The surface covered by the binder lay on the DNA translocase FtsK from Pseudomonadota, across several helices and the loops beside them. It mixed charged, polar and hydrophobic side chains.

Target sequence: APGESSGEADPMYDQAVAIVLQHRKASISLVQRHLRIGYNRAARLLEQMEKSGLVGALAANEDLSRFIL

The binder was a nanobody of 118 residues, whose three variable loops are called CDR1, CDR2 and CDR3.

Starting sequence: QVQLVESGGGLVQPGGSLRLSCAASGFILSRYQVNWYRQVPGQGLEWVTSISTGGTTYYADSVKGRFTVSRDNPKSTVSLQMNSLKPEDTGVYYCMAERDYEYYDTHWGQGTQVTVSS

This is the structural model for those sequences.
């Protein structure tokens, strides 16, 4: 969709998604140790992934290709 | 009635050791990754160490070589051996259990105080 929240996007979001997809886990500690970020930031990144449908798709063992295009 | 309880905290001199324990009840701990976090005064929660369901361990750089995490699934406990303690290790230590897909449905203990001071 055109137009997305400006200035509020976390620059590490795509890296966090890649980690989650590579490990097939949506875990706060996983994101923290790979990105070396704080707890609250990791939690917000995972919340964003949940809102995008990624966390649900992982739990349902769905095709994840739509999240890596 | 899910519960995690930390124990073993206390006051210790720099260079000393403590062993923390995290005991689970009301759920099958062997199905969970277990994490230790600490809350340092004036700072947010800091990830310290993790132990996976399969027993693989991970450590923050600041504690690597000094801390050892282990799990005892028959006893439903995870232990954190802390050696060569420094004043910077002072804080409230929490254990947290999580599963692969339920980041928002985690189980936390209430915390145990560790104070490293001469």
């Amino acid at each position: 969709a055109p137009g997305e929240s400006s200035g509020e996007a976390d620059p590490m979001y795509d890296q966090a998604v890649a980690i989650v997809l590579q490990h097939r886990k949506a875990s706060i500690s996983l994101v923290q140790r790979h990105l070396r970020i704080g707890y609250n930031r990791a939690a917000r990144l995972l919340e964003q992934m949940e809102k995008s449908g990624l966390v649900g798709a992982l739990a349902a063992n769905e095709d994840l290709s739509r999240f890596i295009l | 009635q899910v519960q995690l309880v930390e124990s073993g905290g206390g006051l210790v001199q720099p260079g000393g050791s403590l062993r923390l324990s995290c005991a689970a009840s009301g759920f099958i701990l062997s199905r969970y990754q277990v994490n230790w976090y600490r809350q340092v005064p004036g700072q947010g929660l800091e990830w310290v160490t993790s132990i996976s369901t399969g027993g693989t361990t991970y450590y923050a750089d600041s504690v690597k070589g000094r801390f050892t995490v282990s799990r005892d699934n028959p006893k439903s406990t995870v232990s954190l051996q802390m050696n060569s303690l420094k004043p910077e290790d002072t804080g409230v230590y929490y254990c947290m259990a999580e599963r692969d897909y339920e980041y928002y449905d985690t189980h936390w203990g209430q915390g145990t105080q560790v104070t490293v001071s001469s």

Numbering ran sequentially along each chain, without an antibody scheme. All structures and effects on binding were computed, not measured.

Trial 1 changed the binder's glycine 54 to aspartate in CDR2 and tyrosine 101 to threonine in CDR3. The starting design could not be placed reliably on FtsK, so its contacts were unknown. The pair was predicted to be harmless but no help, and was not kept. Thr101 rested on target Leu58 and Ala59, while Asp54 found no lasting partner.

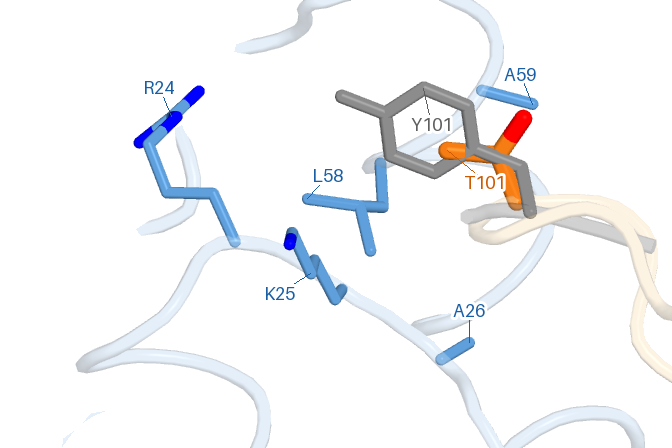
Tyrosine 101 to threonine near target Leu58 and Ala59, with the old side chain gray, the new one orange and target residues blue. These views use one predicted model apiece and draw its polar contacts as dashes; some don't hold up in repeat predictions, and the text doesn't count them.

Trial 2, again from the starting design, changed tyrosine 101 to proline and tyrosine 103 to phenylalanine in CDR3. Predicted binding stayed about the same, and both were dropped. The binder's placement remained uncertain, leaving no contacts to interpret.

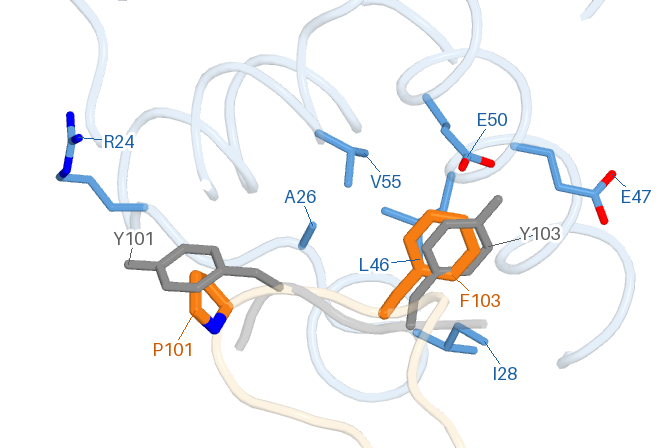
Tyrosine 103 to phenylalanine and tyrosine 101 to proline, with target Arg24, Ile28, Leu46 and Glu50.

Trial 3 changed tyrosine 58 to arginine in CDR2 and tyrosine 101 to phenylalanine, neither having known partners. The prediction hardly moved, so the starting design stood. Once more, no dependable arrangement of the two proteins emerged.

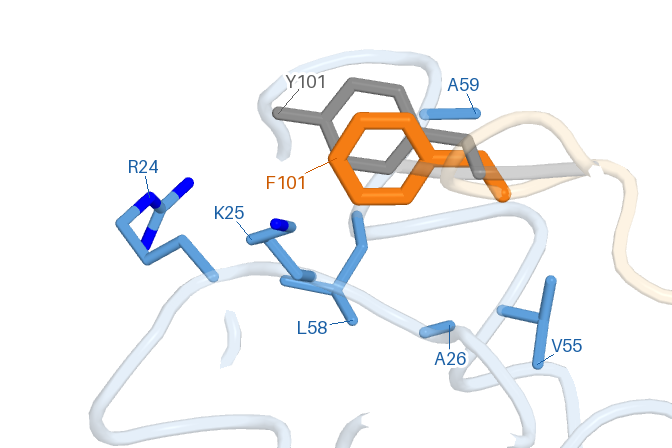
Tyrosine 101 to phenylalanine, with target Arg24, Lys25, Leu58 and Ala59.

Trial 4 removed two CDR3 acids with unknown contacts, changing glutamate 98 to isoleucine and aspartate 100 to phenylalanine. The result was a poorer predicted binder and was discarded. Without a trustworthy complex, contacts could not explain the decline.

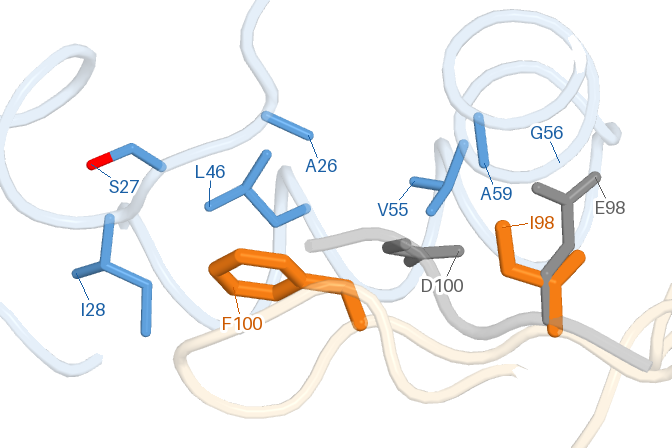
Aspartate 100 to phenylalanine and glutamate 98 to isoleucine near target Ala26, Ser27 and Ile28, with the old binder overlaid on the new pose.

Trial 5 changed glutamine 33 to glutamate in CDR1 and tyrosine 104 to lysine in CDR3, also without known partners. This design was predicted to bind more tightly and became the best design so far. Glu33 formed a salt bridge with target Arg33, and Lys104 another with target Glu50. Matching charges at separate spots probably helped orient the binder, although neither mutation was tested alone.

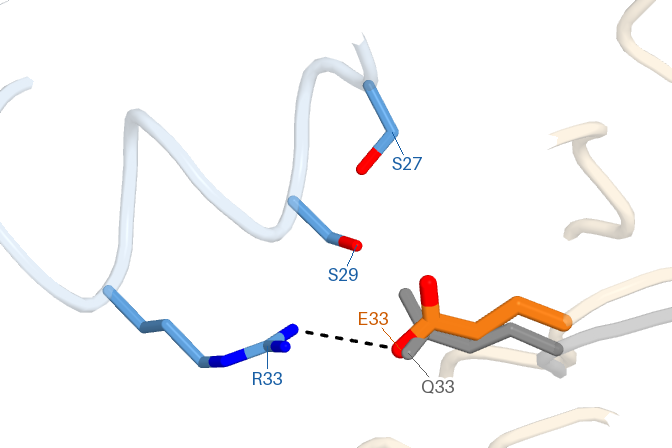
Glutamine 33 to glutamate, with target Ser27, Ser29 and Arg33.

Trial 6 changed tyrosine 103 to histidine. The tyrosine had lain against target Ile28, Leu46, Glu47 and Glu50, hydrogen bonding to Glu50. The mutation was predicted to be harmless, but brought no gain and was left behind. The smaller, more polar histidine held no consistent contact, so the contacts did not explain why it was tolerated.

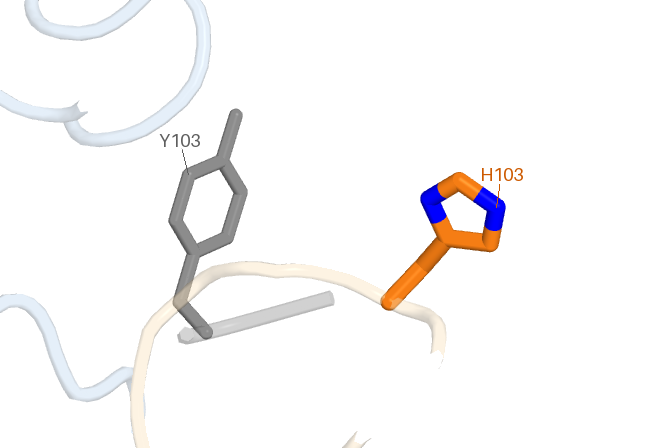
Tyrosine 103 to histidine, with the old binder overlaid on the new pose and no target residue near enough to draw.

Trial 7 changed serine 50 to lysine in CDR2 and aspartate 100 to lysine. Ser50 had grazed target Ser29 and Arg33, while Asp100 had leaned on target Lys25 and shared a backbone hydrogen bond with Ala26. The pair was predicted to be very harmful and was rejected. The binder lost its defined placement, perhaps because the added positive charges faced an already basic patch.

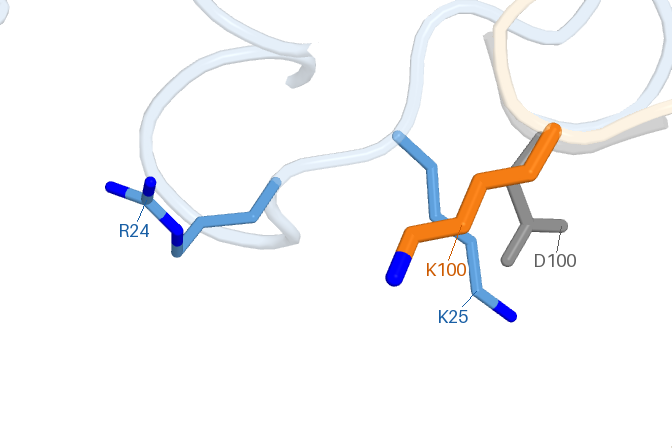
Aspartate 100 to lysine, with target Arg24 and Lys25.

Trial 8 changed only tyrosine 103 to phenylalanine, removing the hydroxyl that had bonded to target Glu50. This was a better predicted binder and was carried forward. Phe103 still met target Ile28, Leu46, Glu47 and Glu50, although binder Glu98 lost a hydrogen bond to target Ser27. The site seemed to prefer a plain hydrophobic ring. The same mutation had brought no gain in trial 2, where it came with Pro101 and without Glu33 and Lys104.

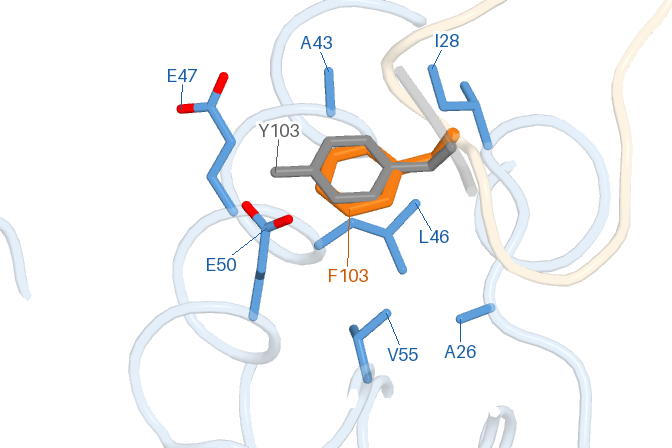
Tyrosine 103 to phenylalanine, with target Ile28, Leu46, Glu47 and Glu50.

Trial 9 changed glutamate 33 to aspartate and glutamate 98 to methionine. Glu33 had made salt bridges with target Lys25 and Arg33. Glu98 had touched target Ser27 and hydrogen bonded to the Ser29 side chain and the backbone of Ile28 and Ser29. Predicted to bind more weakly, the variant was dropped. Its placement became uncertain, possibly because aspartate has less reach or because methionine cannot replace a carboxylate's hydrogen bonds.

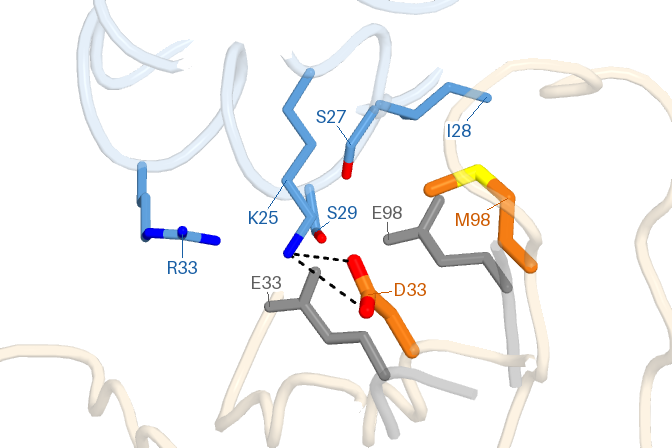
Glutamate 98 to methionine and glutamate 33 to aspartate, with target Lys25, Ser27, Ser29 and Arg33.

Trial 10 changed phenylalanine 103 to leucine, replacing the ring that sat against target Ile28, Leu46, Glu47 and Glu50. The mutation was predicted to be harmful, so Phe103 stayed. Leucine reached only Leu46 and Glu50. Binder Tyr101 gained contact with target Lys25 and Ala26, but the binder's Asp100 backbone bond and Lys104 salt bridge disappeared. Hydrophobicity alone was apparently insufficient, and a flat ring may have fitted better.

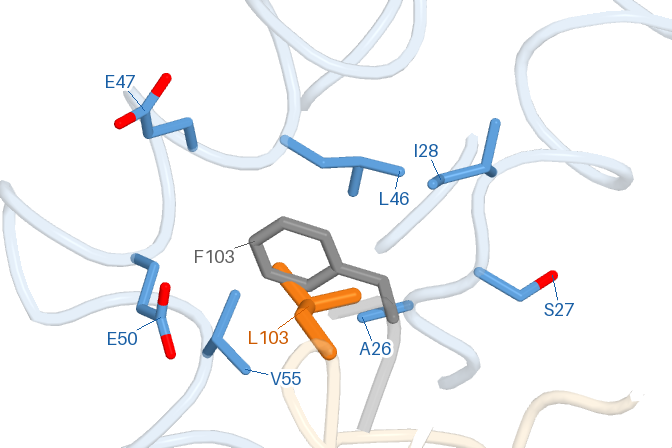
Phenylalanine 103 to leucine, with target Ile28, Leu46, Glu47 and Glu50.

Trial 11 changed tyrosine 58 to phenylalanine and tyrosine 101 to aspartate. Tyr58 had touched target Arg33, while Tyr101 had covered target Leu58 and Ala59 and hydrogen bonded to the Arg24 backbone. The variant was a poorer predicted binder and was set aside. Phe58 kept its contact, but Asp101 had no stable partner. Binder Asp100 lost its backbone bond, despite new contacts by Glu98. A charge at 101 may have suited the nonpolar patch badly.

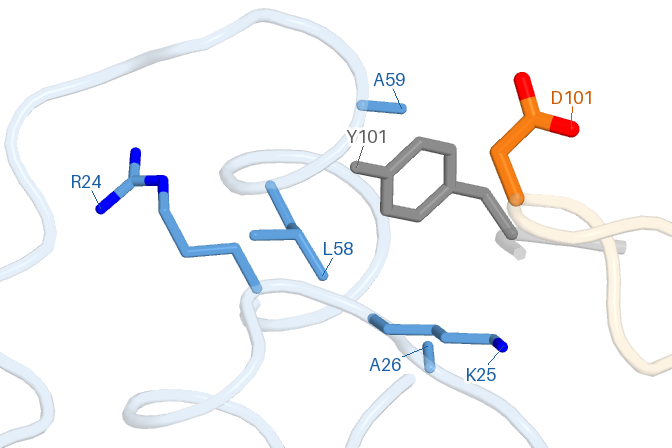
Tyrosine 101 to aspartate, with target Arg24, Leu58 and Ala59.

Trial 12 changed tyrosine 58 to tryptophan, beside target Arg33, and lysine 104 to asparagine, at the salt bridge with target Glu50. The design was predicted to bind more weakly and went no further. Trp58 still touched Arg33 and Phe103 gained target Val55, but Asn104 made no persistent contact. The missing charge pair was a likely cause, though the tryptophan could have contributed.

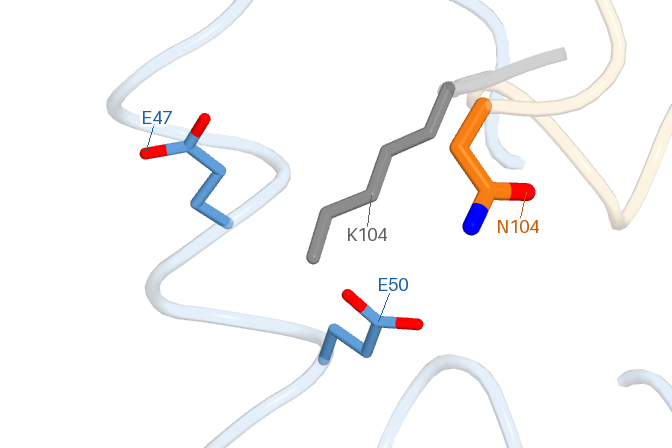
Lysine 104 to asparagine, with target Glu47 and Glu50.

Trial 13 changed arginine 99 to tyrosine and threonine 106 to arginine in CDR3. The old residues had merely brushed target Ser27 and Tyr39, respectively. Predicted binding was essentially unchanged, and neither mutation was kept. Arg106 lay on target Ile28 and hydrogen bonded to Tyr39, while Tyr99 skimmed the surface. Any gain may have been offset as binder Glu102 approached the like-charged target Glu50 and Tyr101 lost its bond to target Arg24.

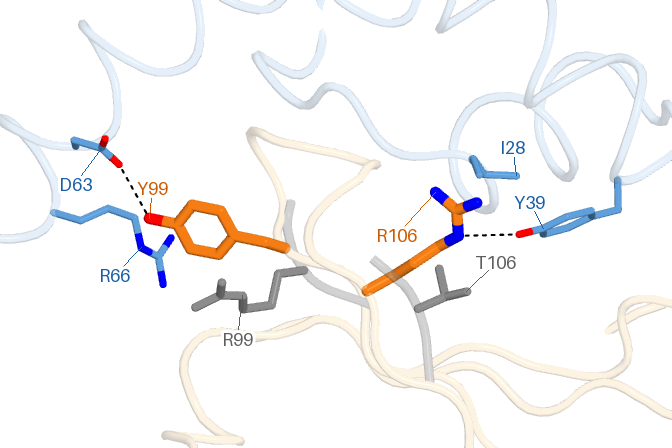
Threonine 106 to arginine and arginine 99 to tyrosine, with target Ile28, Tyr39 and Arg66.

Trial 14 changed tyrosine 58 to isoleucine and glutamate 98 to isoleucine. The tyrosine had rested on target Arg33, and the glutamate had hydrogen bonded to target Ile28 and Ser29. A far poorer predicted binder resulted and was rejected. It could no longer be positioned reliably. As in trials 4 and 9, removing the Glu98 carboxylate was a plausible cause, but a second mutation accompanied it each time.

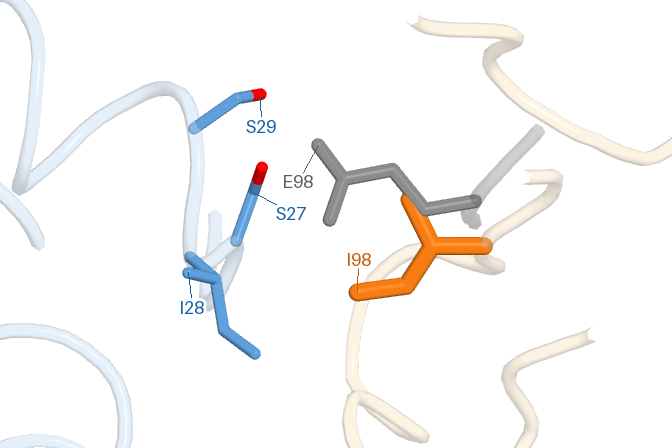
Glutamate 98 to isoleucine, with target Ser27, Ile28 and Ser29.

Trial 15 changed arginine 99 to asparagine and threonine 106 to tryptophan, replacing the light contacts with target Ser27 and Tyr39. The pair was predicted to be helpful and joined the best design so far. Trp106 settled on target Ile28, whereas Asn99 had no regular partner. Binder Glu98 gained contacts with target Ser27 and Ile28, and Asp100 a salt bridge with target Lys25, while binder Tyr37 and Tyr101 lost contacts. Covering Ile28 with a large ring may have helped, but so might these rearrangements.

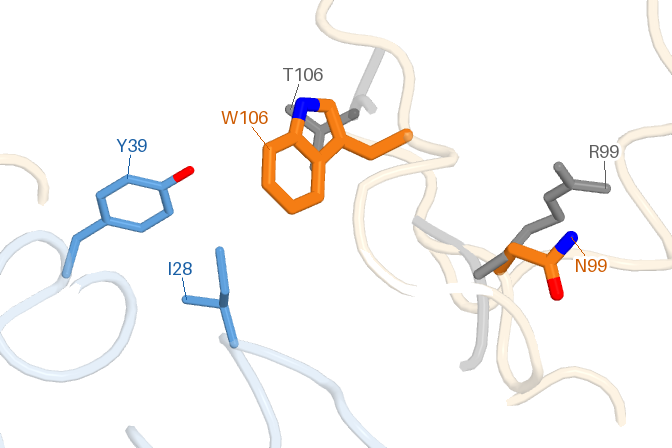
Threonine 106 to tryptophan and arginine 99 to asparagine, with target Ile28 and Tyr39.

Trial 16 changed aspartate 100 to threonine and tyrosine 101 to isoleucine. Asp100 had held the salt bridge with target Lys25, and Tyr101 by then scarcely reached target Ala59. The variant was predicted to bind more tightly, and both mutations were kept. Thr100 lay against target Lys25 and Ser27 and made the backbone bond with Ala26, while Ile101 sat on Ala59. A closer fit seemingly outweighed losing the salt bridge and binder Glu98's bond to the target Ser29 backbone.

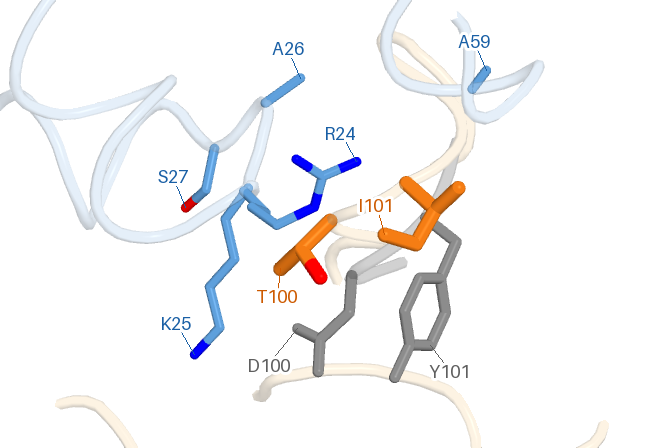
Aspartate 100 to threonine and tyrosine 101 to isoleucine, with target Lys25, Ala26, Ser27 and Ala59.

Trial 17 changed isoleucine 101 to threonine and lysine 104 to tyrosine, replacing the partners of target Ala59 and Glu50. This design was predicted to bind much more weakly and was discarded. Thr101 only grazed Ala59, Tyr104 hardly met target Glu47 and Glu50, and binder Glu33 lost a hydrogen bond to target Ser29. As in trial 12, the broken salt bridge probably mattered, perhaps compounded by looser packing at 101.

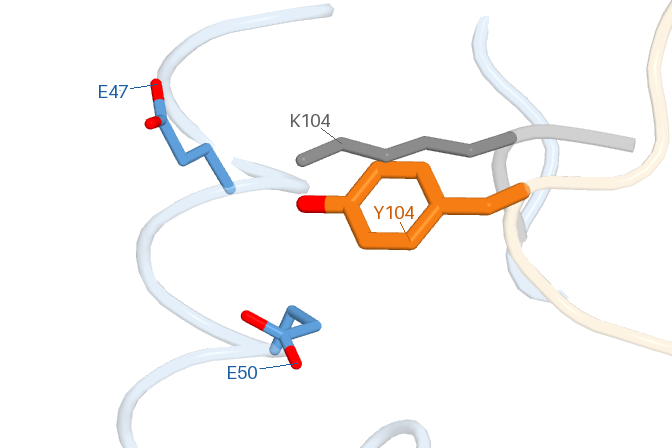
Lysine 104 to tyrosine, with target Glu47 and Glu50.

The best design overall came from trial 16, carrying Glu33, Asn99, Thr100, Ile101, Phe103, Lys104 and Trp106. It was a far better predicted binder than the start, although its interface was modelled with only moderate confidence.

Final sequence: QVQLVESGGGLVQPGGSLRLSCAASGFILSRYEVNWYRQVPGQGLEWVTSISTGGTTYYADSVKGRFTVSRDNPKSTVSLQMNSLKPEDTGVYYCMAENTIEFKDWHWGQGTQVTVSS

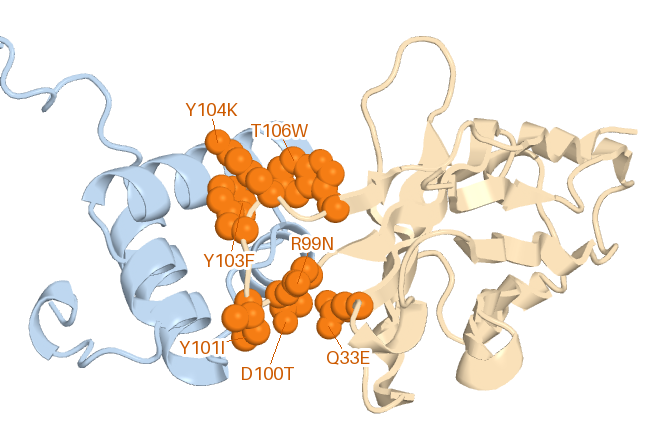
The whole final complex, with the target pale blue, the binder pale orange and side chains that differ from the start as orange spheres.

The predictions favored matched charges: binder Glu33 facing target Lys25 and Arg33, and Lys104 facing target Glu50. They also favored glutamate at 98, hydrogen bonding along target Ser27 to Ser29, and a compact threonine at 100 whose backbone paired with target Ala26. Nonpolar contact came from Phe103 against target Ile28, Leu46 and Val55, Trp106 on Ile28, and Ile101 on Ala59. Only position 103 was tested by single mutations, so the other preferences were less certain.

Unchanged binder residues completed the interface. Tyr37, Leu45 and Trp108 met target Tyr39, Trp47 and Tyr58 lay on target Arg33, Asn35 bonded to target Ser29, and Asp61 paired with target Arg36. The predictions argued against hydrophobic replacements at 98, an uncharged residue at 104, leucine at 103, aspartate at 101, and lysines at 50 and 100 beside the target's basic patch.